# Side-chain replacements in a nanobody against a Stigmatella LysR-family regulatory helix-turn-helix protein

Target sequence: MDLSAFTVVAAEGSFTRAAIKLGMSQSALSHAMKALEQRLGVRLLSRTTRSVAATEAGEELLKTLRPAFEGIDAGLAQLGRRSASP

Starting nanobody, numbered sequentially along the chain: QVQLVESGGGLVQPGGSLRLSCAASRSISPTSLVGWYRQAPGKERESVASHEIFGPPAYADSVKGRFTISRDNAKNTVYLQMNSLKPEDTAVYYCTTQRLSTGEESWGQGTQVTVSS

Here is the predicted structure of the unmutated complex.
Amino acid sequence: MDLSAFTVVAAEGSFTRAAIKLGMSQSALSHAMKALEQRLGVRLLSRTTRSVAATEAGEELLKTLRPAFEGIDAGLAQLGRRSASP
Amino acid sequence: QVQLVESGGGLVQPGGSLRLSCAASRSISPTSLVGWYRQAPGKERESVASHEIFGPPAYADSVKGRFTISRDNAKNTVYLQMNSLKPEDTAVYYCTTQRLSTGEESWGQGTQVTVSS
Repeated sequence: MDLSAFTVVAAEGSFTRAAIKLGMSQSALSHAMKALEQRLGVRLLSRTTRSVAATEAGEELLKTLRPAFEGIDAGLAQLGRRSASP
Repeated sequence: QVQLVESGGGLVQPGGSLRLSCAASRSISPTSLVGWYRQAPGKERESVASHEIFGPPAYADSVKGRFTISRDNAKNTVYLQMNSLKPEDTAVYYCTTQRLSTGEESWGQGTQVTVSS
């Protein structure tokens, strides 16, 4: 949830748009991202005026997360093929 | 790239039920964010339900306890079970997906749901 939510926030560049896609209130999403940053001990998102962007640390994490989501997709698809007989 | 086609809409009386289906032209990646939006005449499109594998489904307050989102990956299909329907649920309902690894987003053309006596 938190890492996928971070990925959506970074892709949208907006807490409002990301919150809508995730089915969360904007305030709940903002608090969840702050809690994530606190747990990791690093700022992942930078807020200016009405926009949001990944920090350098956030971009570095995305370089890991995006391939990780692809790997998870591949692994789960393989499990689905086992349970879904042709 | 992924094409989505909604079906299952129609006219139903208040208190009734409908099950919307969203058929994808290709498999929807398991970690994709899937969702349903609706747009009533003269209103902005609003999120109704969404789900991703890393957490529980999320619902708009107006539909909690009445609507259930689900998916069947073997059939490449996302569902919205709509119970205890009310006139204010009348809208065009759209299915969406977003691939987390790329950000790629897909939308269907919509299916009309009308709740009227």

Every structure and binding effect described here was predicted by computation, and none was measured.

## Ser29Asn and Arg99Ser

Ser29Asn and Arg99Ser together left the binder's predicted affinity about unchanged. In CDR1, Asn29 kept the serine's contact with target Asp73 but not its hydrogen bond. In CDR3, the salt bridge from Arg99 to target Glu70 disappeared, as did the hydrogen bond from binder Ser101 to that glutamate, while Ser101 gained contact with target Phe69. These polar links appeared dispensable, and the starting design remained the baseline.

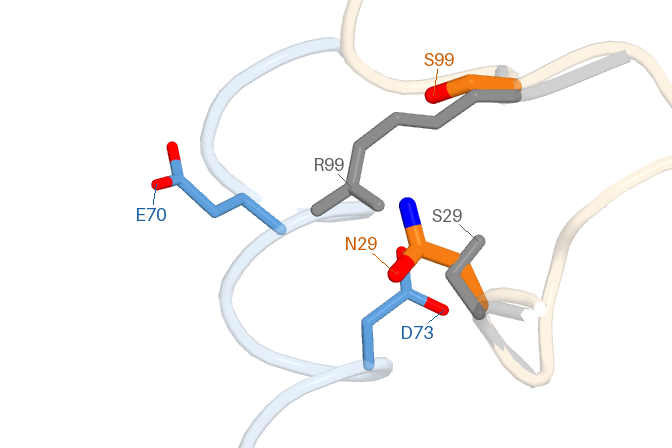
Ser29Asn and Arg99Ser with target Glu70 and Asp73, showing old side chains in gray, new ones in orange and target residues in blue. Each close-up shows one of several predicted models, with close polar atoms joined by dashes; the text counts only contacts that most of the models share.

## Phe54Leu and Leu100Ile

Phe54Leu with Leu100Ile seemed to hurt predicted binding badly. Binder Phe54 in CDR2 and Leu100 in CDR3 had both rested against target Ser4 and Phe69, with Phe54 also reaching Ile72. The new design could not be placed reliably on the target. Both replacements were hydrophobic, so shape probably mattered here, although neither could be blamed individually.

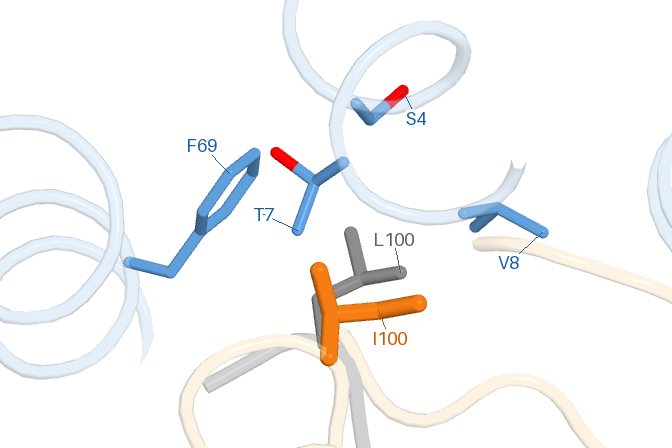
Leu100Ile with target Ser4, Thr7, Val8 and Phe69.

## Ser29Pro

In the model, Ser29Pro rendered the binder neither appreciably more nor less sticky toward the target. Proline stayed against target Asp73 without the serine's hydrogen bond, again suggesting that this bond contributed little. Binder Phe54 lost contact with target Ile72. The baseline was unchanged.

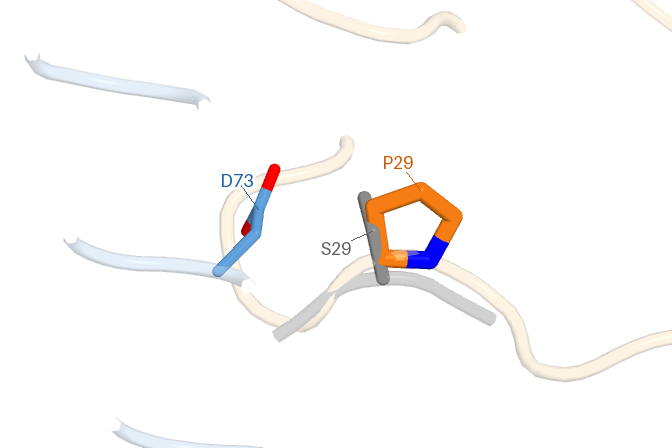
Ser29Pro beside target Asp73.

## Pro30Ser, Glu52Ile and Glu105Gln

Pro30Ser, Glu52Ile and Glu105Gln lowered predicted affinity. In the baseline, Pro30 lay against target Asp73 and Leu76, Glu52 hydrogen-bonded to target Ser4, and Glu105 formed a salt bridge with target Lys21. The replacements removed a rigid ring and the negative charges at once. No dependable pose emerged, so their effects could not be separated.

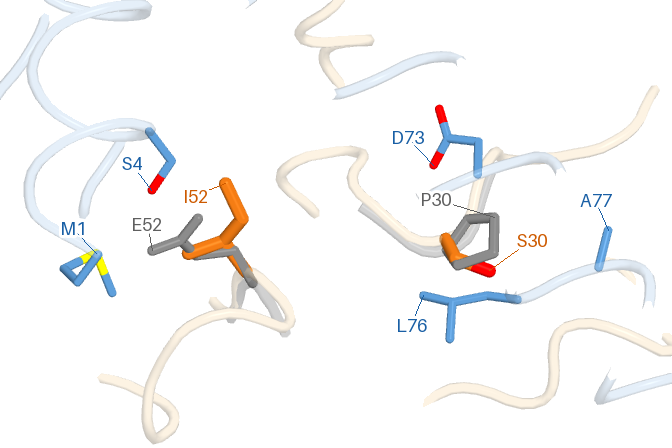
Pro30Ser and Glu52Ile with target Met1, Ser4, Asp73, Leu76 and Ala77.

## Ser29Pro, Ser50Asn and Gly55Arg

Ser29Pro, Ser50Asn and Gly55Arg appeared to help predicted binding, and this design became the baseline. Pro29 again touched target Asp73. In CDR2, Asn50 lay against target Lys21 in place of the serine's hydrogen bond to the Leu22 backbone, and Arg55 reached target Met24, where glycine had made no stable contact.

Binder Leu33 and Leu100 gained target Val8 and Thr7, respectively, while binder Tyr37, Glu52 and Phe54 lost their respective links to target Ile20, Ser4 and Ile72. Since Ser29Pro alone had been neutral, the benefit probably involved one or both CDR2 replacements.

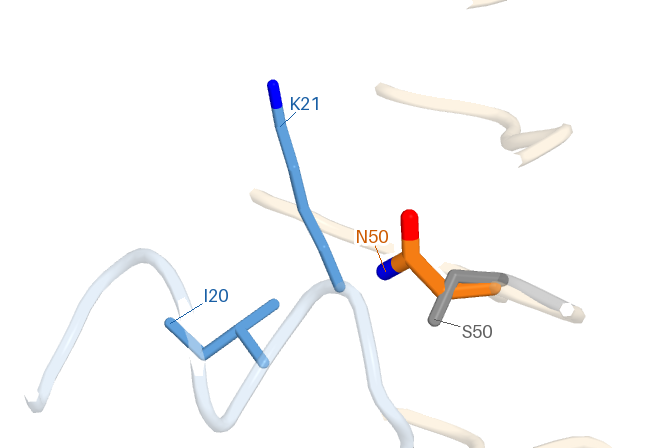
Ser50Asn near target Ile20 and Lys21, with the old binder superimposed on the new pose.

## Leu33Gly and Ser101Lys

The model made the binder far less sticky with Leu33Gly and Ser101Lys, and gave no trustworthy pose. Leu33 in CDR1 had contacted target Val8 and Lys21, and Ser101 had hydrogen-bonded to target Glu70. Glycine may have left a cavity, or lysine may have been too long for the site despite its complementary charge.

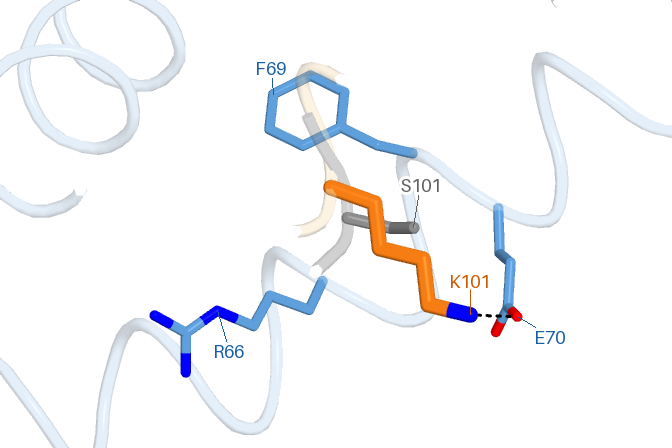
Ser101Lys with target Arg66, Phe69 and Glu70.

## Glu52Ser and Leu100Met

Glu52Ser and Leu100Met raised predicted affinity, and both were carried forward. Ser52 gave up the glutamate's contact with target Leu22, which binder Arg55 now touched. Met100 kept the leucine's contacts with target Thr7 and Phe69 and added Ser4 and Val8, while binder Thr31 also reached Phe69. Flexible methionine may have fitted this helical surface well, but removing a charge beside the nonpolar Leu22 was also a plausible explanation.

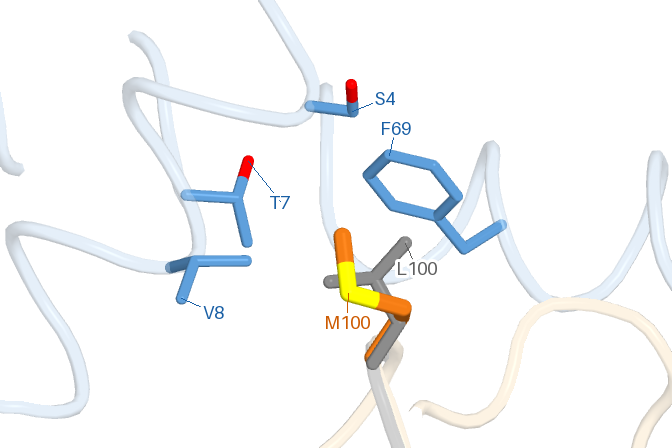
Leu100Met with target Ser4, Thr7, Val8 and Phe69.

## Asn50Ala, Ile53Thr and Arg55Val

Asn50Ala, Ile53Thr and Arg55Val, all in CDR2, seemed very harmful to predicted binding. Asn50 and Arg55 had hydrogen-bonded to the target backbone at Ile20 and Leu22, respectively, which the new side chains could not do. Ala50 only grazed the target, Val55 touched target Met1 instead of Leu22 and Met24, and Thr53 lost a faint contact with target Leu76.

Binder Phe54 also left target Ser4 and Phe69, and binder Leu33 left Val8. New contacts from framework Tyr37 and Ser47 to target Ile20 evidently did not compensate.

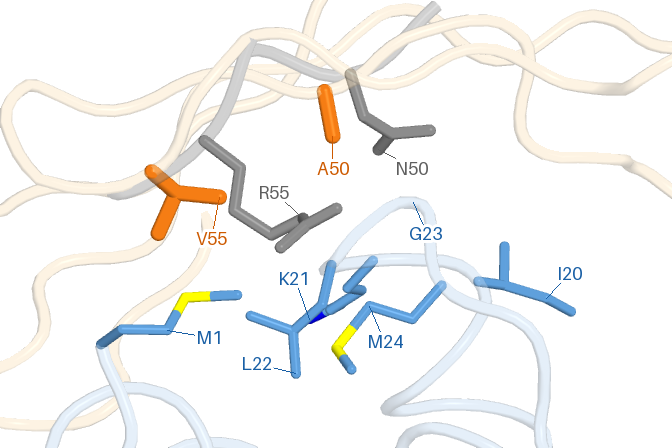
Arg55Val and Asn50Ala with target Met1 and the stretch from Ile20 to Met24.

## Pro29Glu, Thr31Asn and Met100Val

Pro29Glu, Thr31Asn and Met100Val rendered the modelled binder much less sticky, and its position became uncertain. Pro29 had touched target Asp73, so glutamate risked repulsion there. Thr31 had hydrogen-bonded to Asp73 through side chain and backbone while contacting target Phe69 and Ile72, a fit that asparagine might not reproduce. Valine lacked the reach of Met100. Any of these could have contributed.

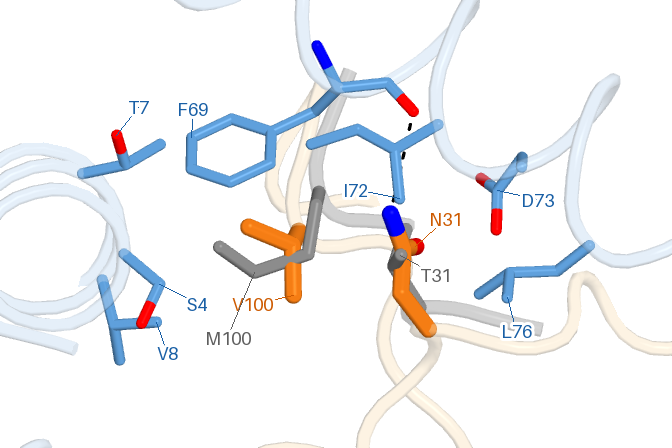
Thr31Asn and Met100Val with target Ser4, Thr7, Val8, Phe69, Ile72, Asp73 and Leu76.

## Leu33Ile

Leu33Ile kept predicted affinity roughly where it was and was not adopted. Isoleucine retained the contact with target Val8 but lost Lys21. Binder Asn50 and Ser101 lost their hydrogen bonds to target Ile20 and Glu70, and binder Ala58 left target Gly23. That so much could shift without penalty suggested that these links were secondary.

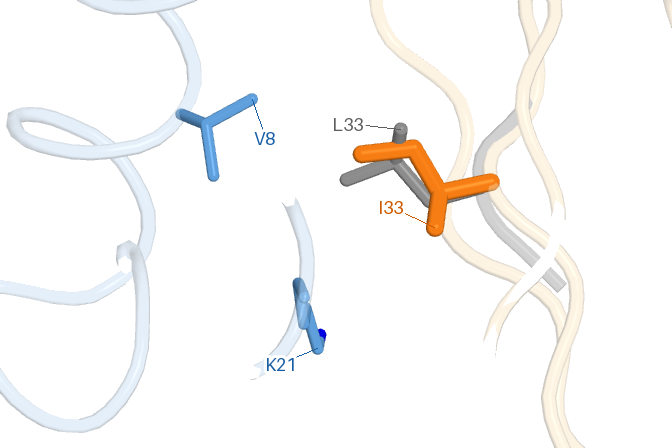
Leu33Ile with target Val8 and Lys21.

## Gln98Leu

Gln98Leu seemed to help binding in the prediction and entered the baseline. This CDR3 glutamine had hydrogen-bonded to target Glu12 and Lys21, whereas leucine settled against target Val8 and Ala11. The gain came even though binder Arg99 and Ser101 lost their polar links to target Glu70. Covering a small nonpolar patch was probably worth more than bonds to charged groups that water could also satisfy.

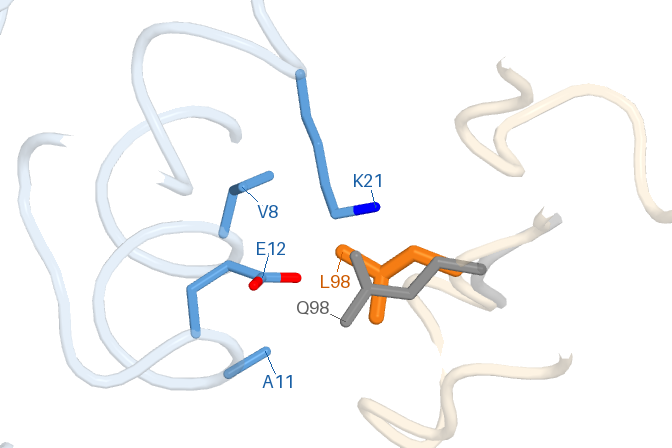
Gln98Leu with target Val8, Ala11, Glu12 and Lys21.

## Pro30Leu

Pro30Leu made the binder less sticky in the model. Leucine kept the contact with target Leu76 but lost Asp73, and a new backbone hydrogen bond from binder Met100 to target Arg66 did not offset the change. The compact proline ring may have both fitted this spot and held CDR1 in shape.

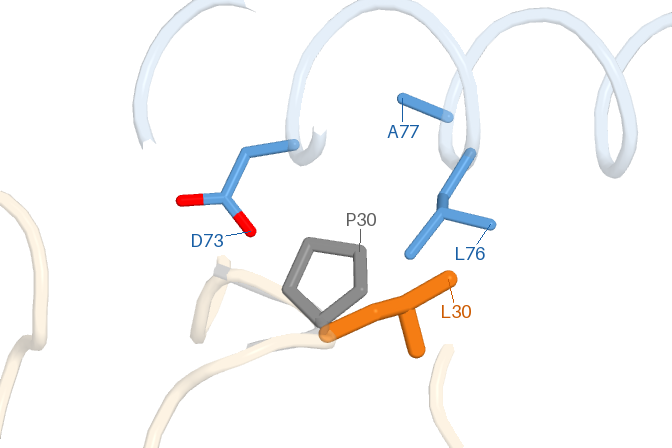
Pro30Leu with target Asp73, Leu76 and Ala77.

## Thr96Arg and Glu105Gly

Thr96Arg and Glu105Gly sharply lowered predicted affinity. Thr96 in CDR3 had only brushed target Lys21, but arginine pressed a positive charge against it, while Gly105 abolished the salt bridge to the same lysine. Binder Tyr37 gained a hydrogen bond to Lys21, and binder Arg55 lost one to the target Gly23 backbone. The poorer charge balance around Lys21 probably outweighed any relief from removing Glu105 from near target Glu12.

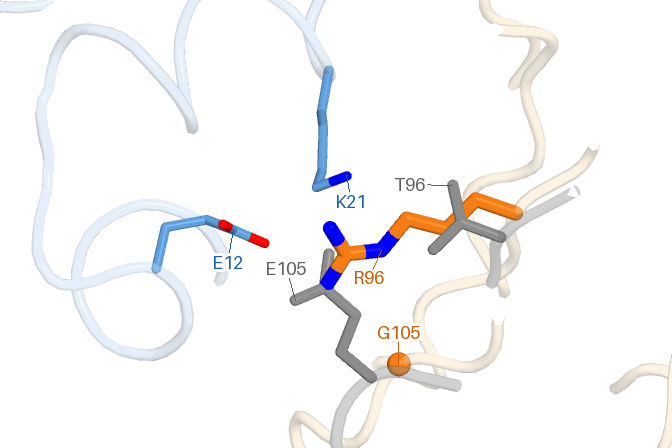
Thr96Arg and Glu105Gly with target Glu12 and Lys21.

## Thr31Ile and Leu98Tyr

Thr31Ile with Leu98Tyr appeared to damage predicted binding severely. Ile31 kept the backbone hydrogen bond to target Asp73 but lacked a hydroxyl for the side-chain bond, and it lost target Ile72. Tyr98 touched target Ala11 and Lys21 but no longer Val8, perhaps because its ring was too large. Binder Asn50 left target Lys21, and Ser101 took over from Phe54 against target Phe69. Either replacement could have driven the decline.

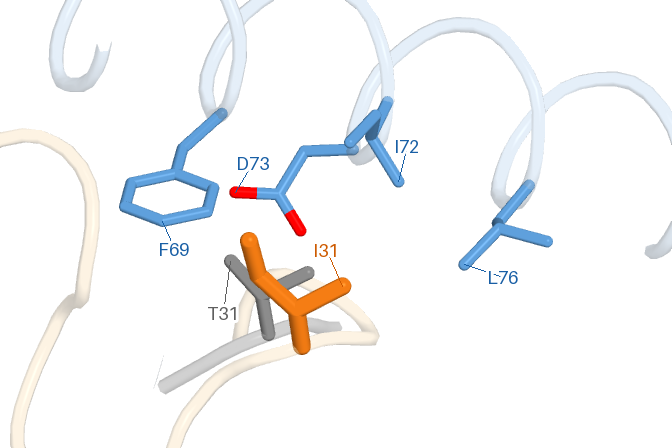
Thr31Ile with target Phe69, Ile72, Asp73 and Leu76.

## Met100Leu

Met100Leu left the modelled binder about as sticky as before, and the baseline kept methionine. Leucine held target Thr7 and Phe69 while giving up Ser4 and Val8. Methionine's extra reach therefore seemed to matter little here, hinting that Glu52Ser had contributed to the earlier gain, although the baseline had since changed.

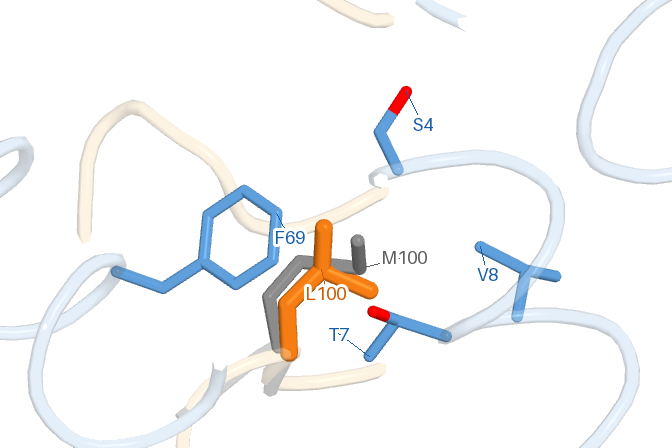
Met100Leu with target Ser4, Thr7, Val8 and Phe69.

## Leu33Ile and Gly103Arg

Leu33Ile and Gly103Arg raised predicted affinity and formed the new baseline. Ile33 touched the target only lightly. In CDR3, Gly103 had merely skimmed target Ala11 and Arg66, whereas arginine lay against target Thr7, Ala11 and Leu62, apparently using its long aliphatic portion. Binder Tyr37 gained a hydrogen bond to target Lys21, Leu98 reached the same lysine, and Ser101 met target Arg66. Leu33Ile had been neutral on an earlier baseline, making Gly103Arg the likelier source of the gain.

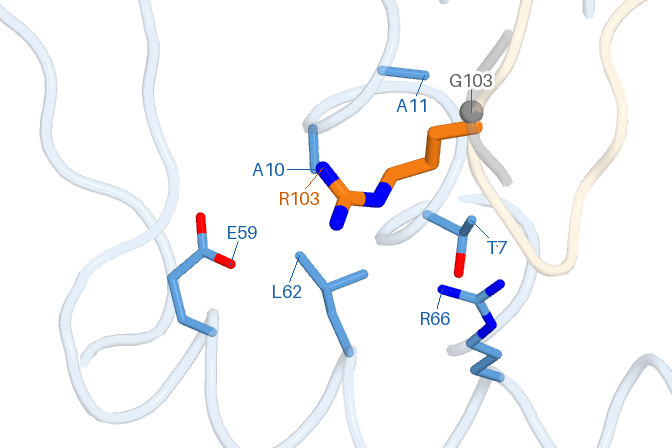
Gly103Arg with target Thr7, Ala10, Ala11, Glu59, Leu62 and Arg66.

## Arg55Val and Arg103Tyr

Arg55Val and Arg103Tyr seemed to hurt predicted binding greatly. Val55 touched target Met1 and Leu22 but lost Met24 and the arginine's hydrogen bonds to the Leu22 and Gly23 backbone. Tyr103 kept the contacts of Arg103 and added target Arg66, while binder Leu98 and Ser101 left target Val8 and Arg66, respectively. The lost contacts pointed more toward position 55, without clearing the tyrosine.

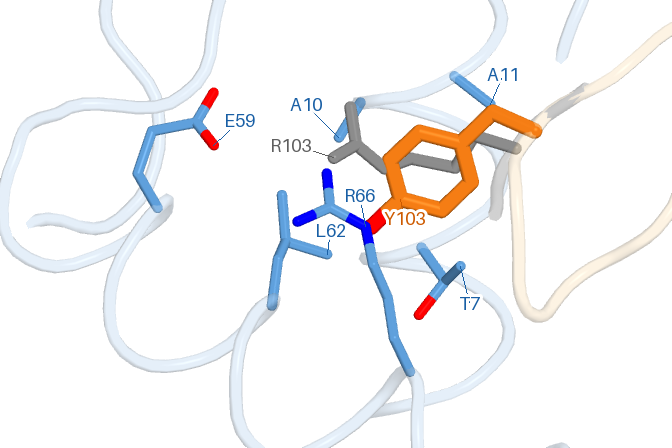
Arg103Tyr with target Thr7, Ala10, Ala11, Glu59, Leu62 and Arg66.

## Asn50Ser, Arg55Phe and Met100Leu

With Asn50Ser, Arg55Phe and Met100Leu, the binder was predicted to be less sticky. Ser50 stayed against target Lys21 and added a hydrogen bond to its backbone, and binder Arg103 gained a salt bridge to target Glu59. Leu100 again lost target Ser4 and Val8, previously a harmless change. Phe55, like valine, touched target Met1 and Leu22 but could not hydrogen-bond to the backbone, which was a plausible cause of the decline.

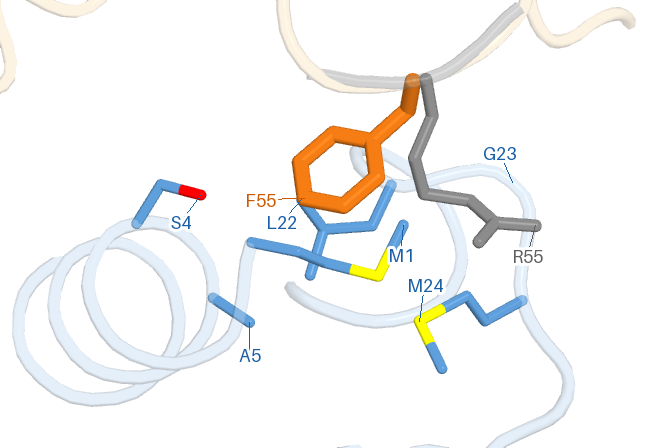
Arg55Phe with target Met1, Ser4, Ala5, Leu22, Gly23 and Met24.

## The best design and what the predictions favored

The best design carried Ser29Pro, Leu33Ile, Ser50Asn, Glu52Ser, Gly55Arg, Gln98Leu, Leu100Met and Gly103Arg. It was predicted to bind far better than the starting nanobody, with a confidently modelled interface.

Its sequence was: QVQLVESGGGLVQPGGSLRLSCAASRSIPPTSIVGWYRQAPGKERESVANHSIFRPPAYADSVKGRFTISRDNAKNTVYLQMNSLKPEDTAVYYCTTLRMSTREESWGQGTQVTVSS

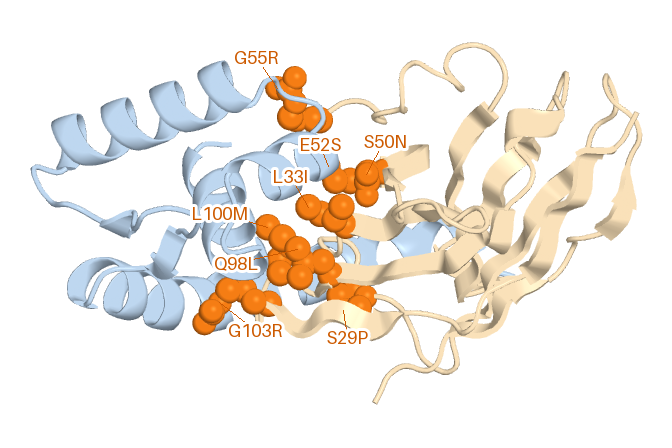
The whole final complex, with the target in pale blue, the binder in pale orange and side chains that differ from the start as orange spheres.

The predictions favored nonpolar coverage of the target's helical surface: leucine at binder position 98 against Val8 and Ala11, methionine or leucine at 100 against Thr7 and Phe69, and the long arginine at 103 against Thr7, Ala11 and Leu62. Binder Phe54 beside target Ser4 and Phe69, and leucine or isoleucine at 33, accompanied these. Around target Asp73, the favored binder residues were Pro30 and the small hydroxyl-bearing Thr31, while position 29 accepted serine, asparagine or proline.

On the polar side, the models favored a long hydrogen-bond donor, binder Arg55, toward the backbone of target Leu22 and Gly23, and an acidic partner, binder Glu105, for target Lys21, which binder Tyr37 and Asn50 also contacted. Polar links to target Glu70 appeared expendable.

The predictions disfavored leucine at binder position 30. With less certainty, because these replacements came in combinations, they also argued against hydrophobic residues at 55, loss of Phe54 or Thr31, glycine at 33, a bulky ring at 98, beta-branched residues at 100, and added positive or lost negative charge beside target Lys21.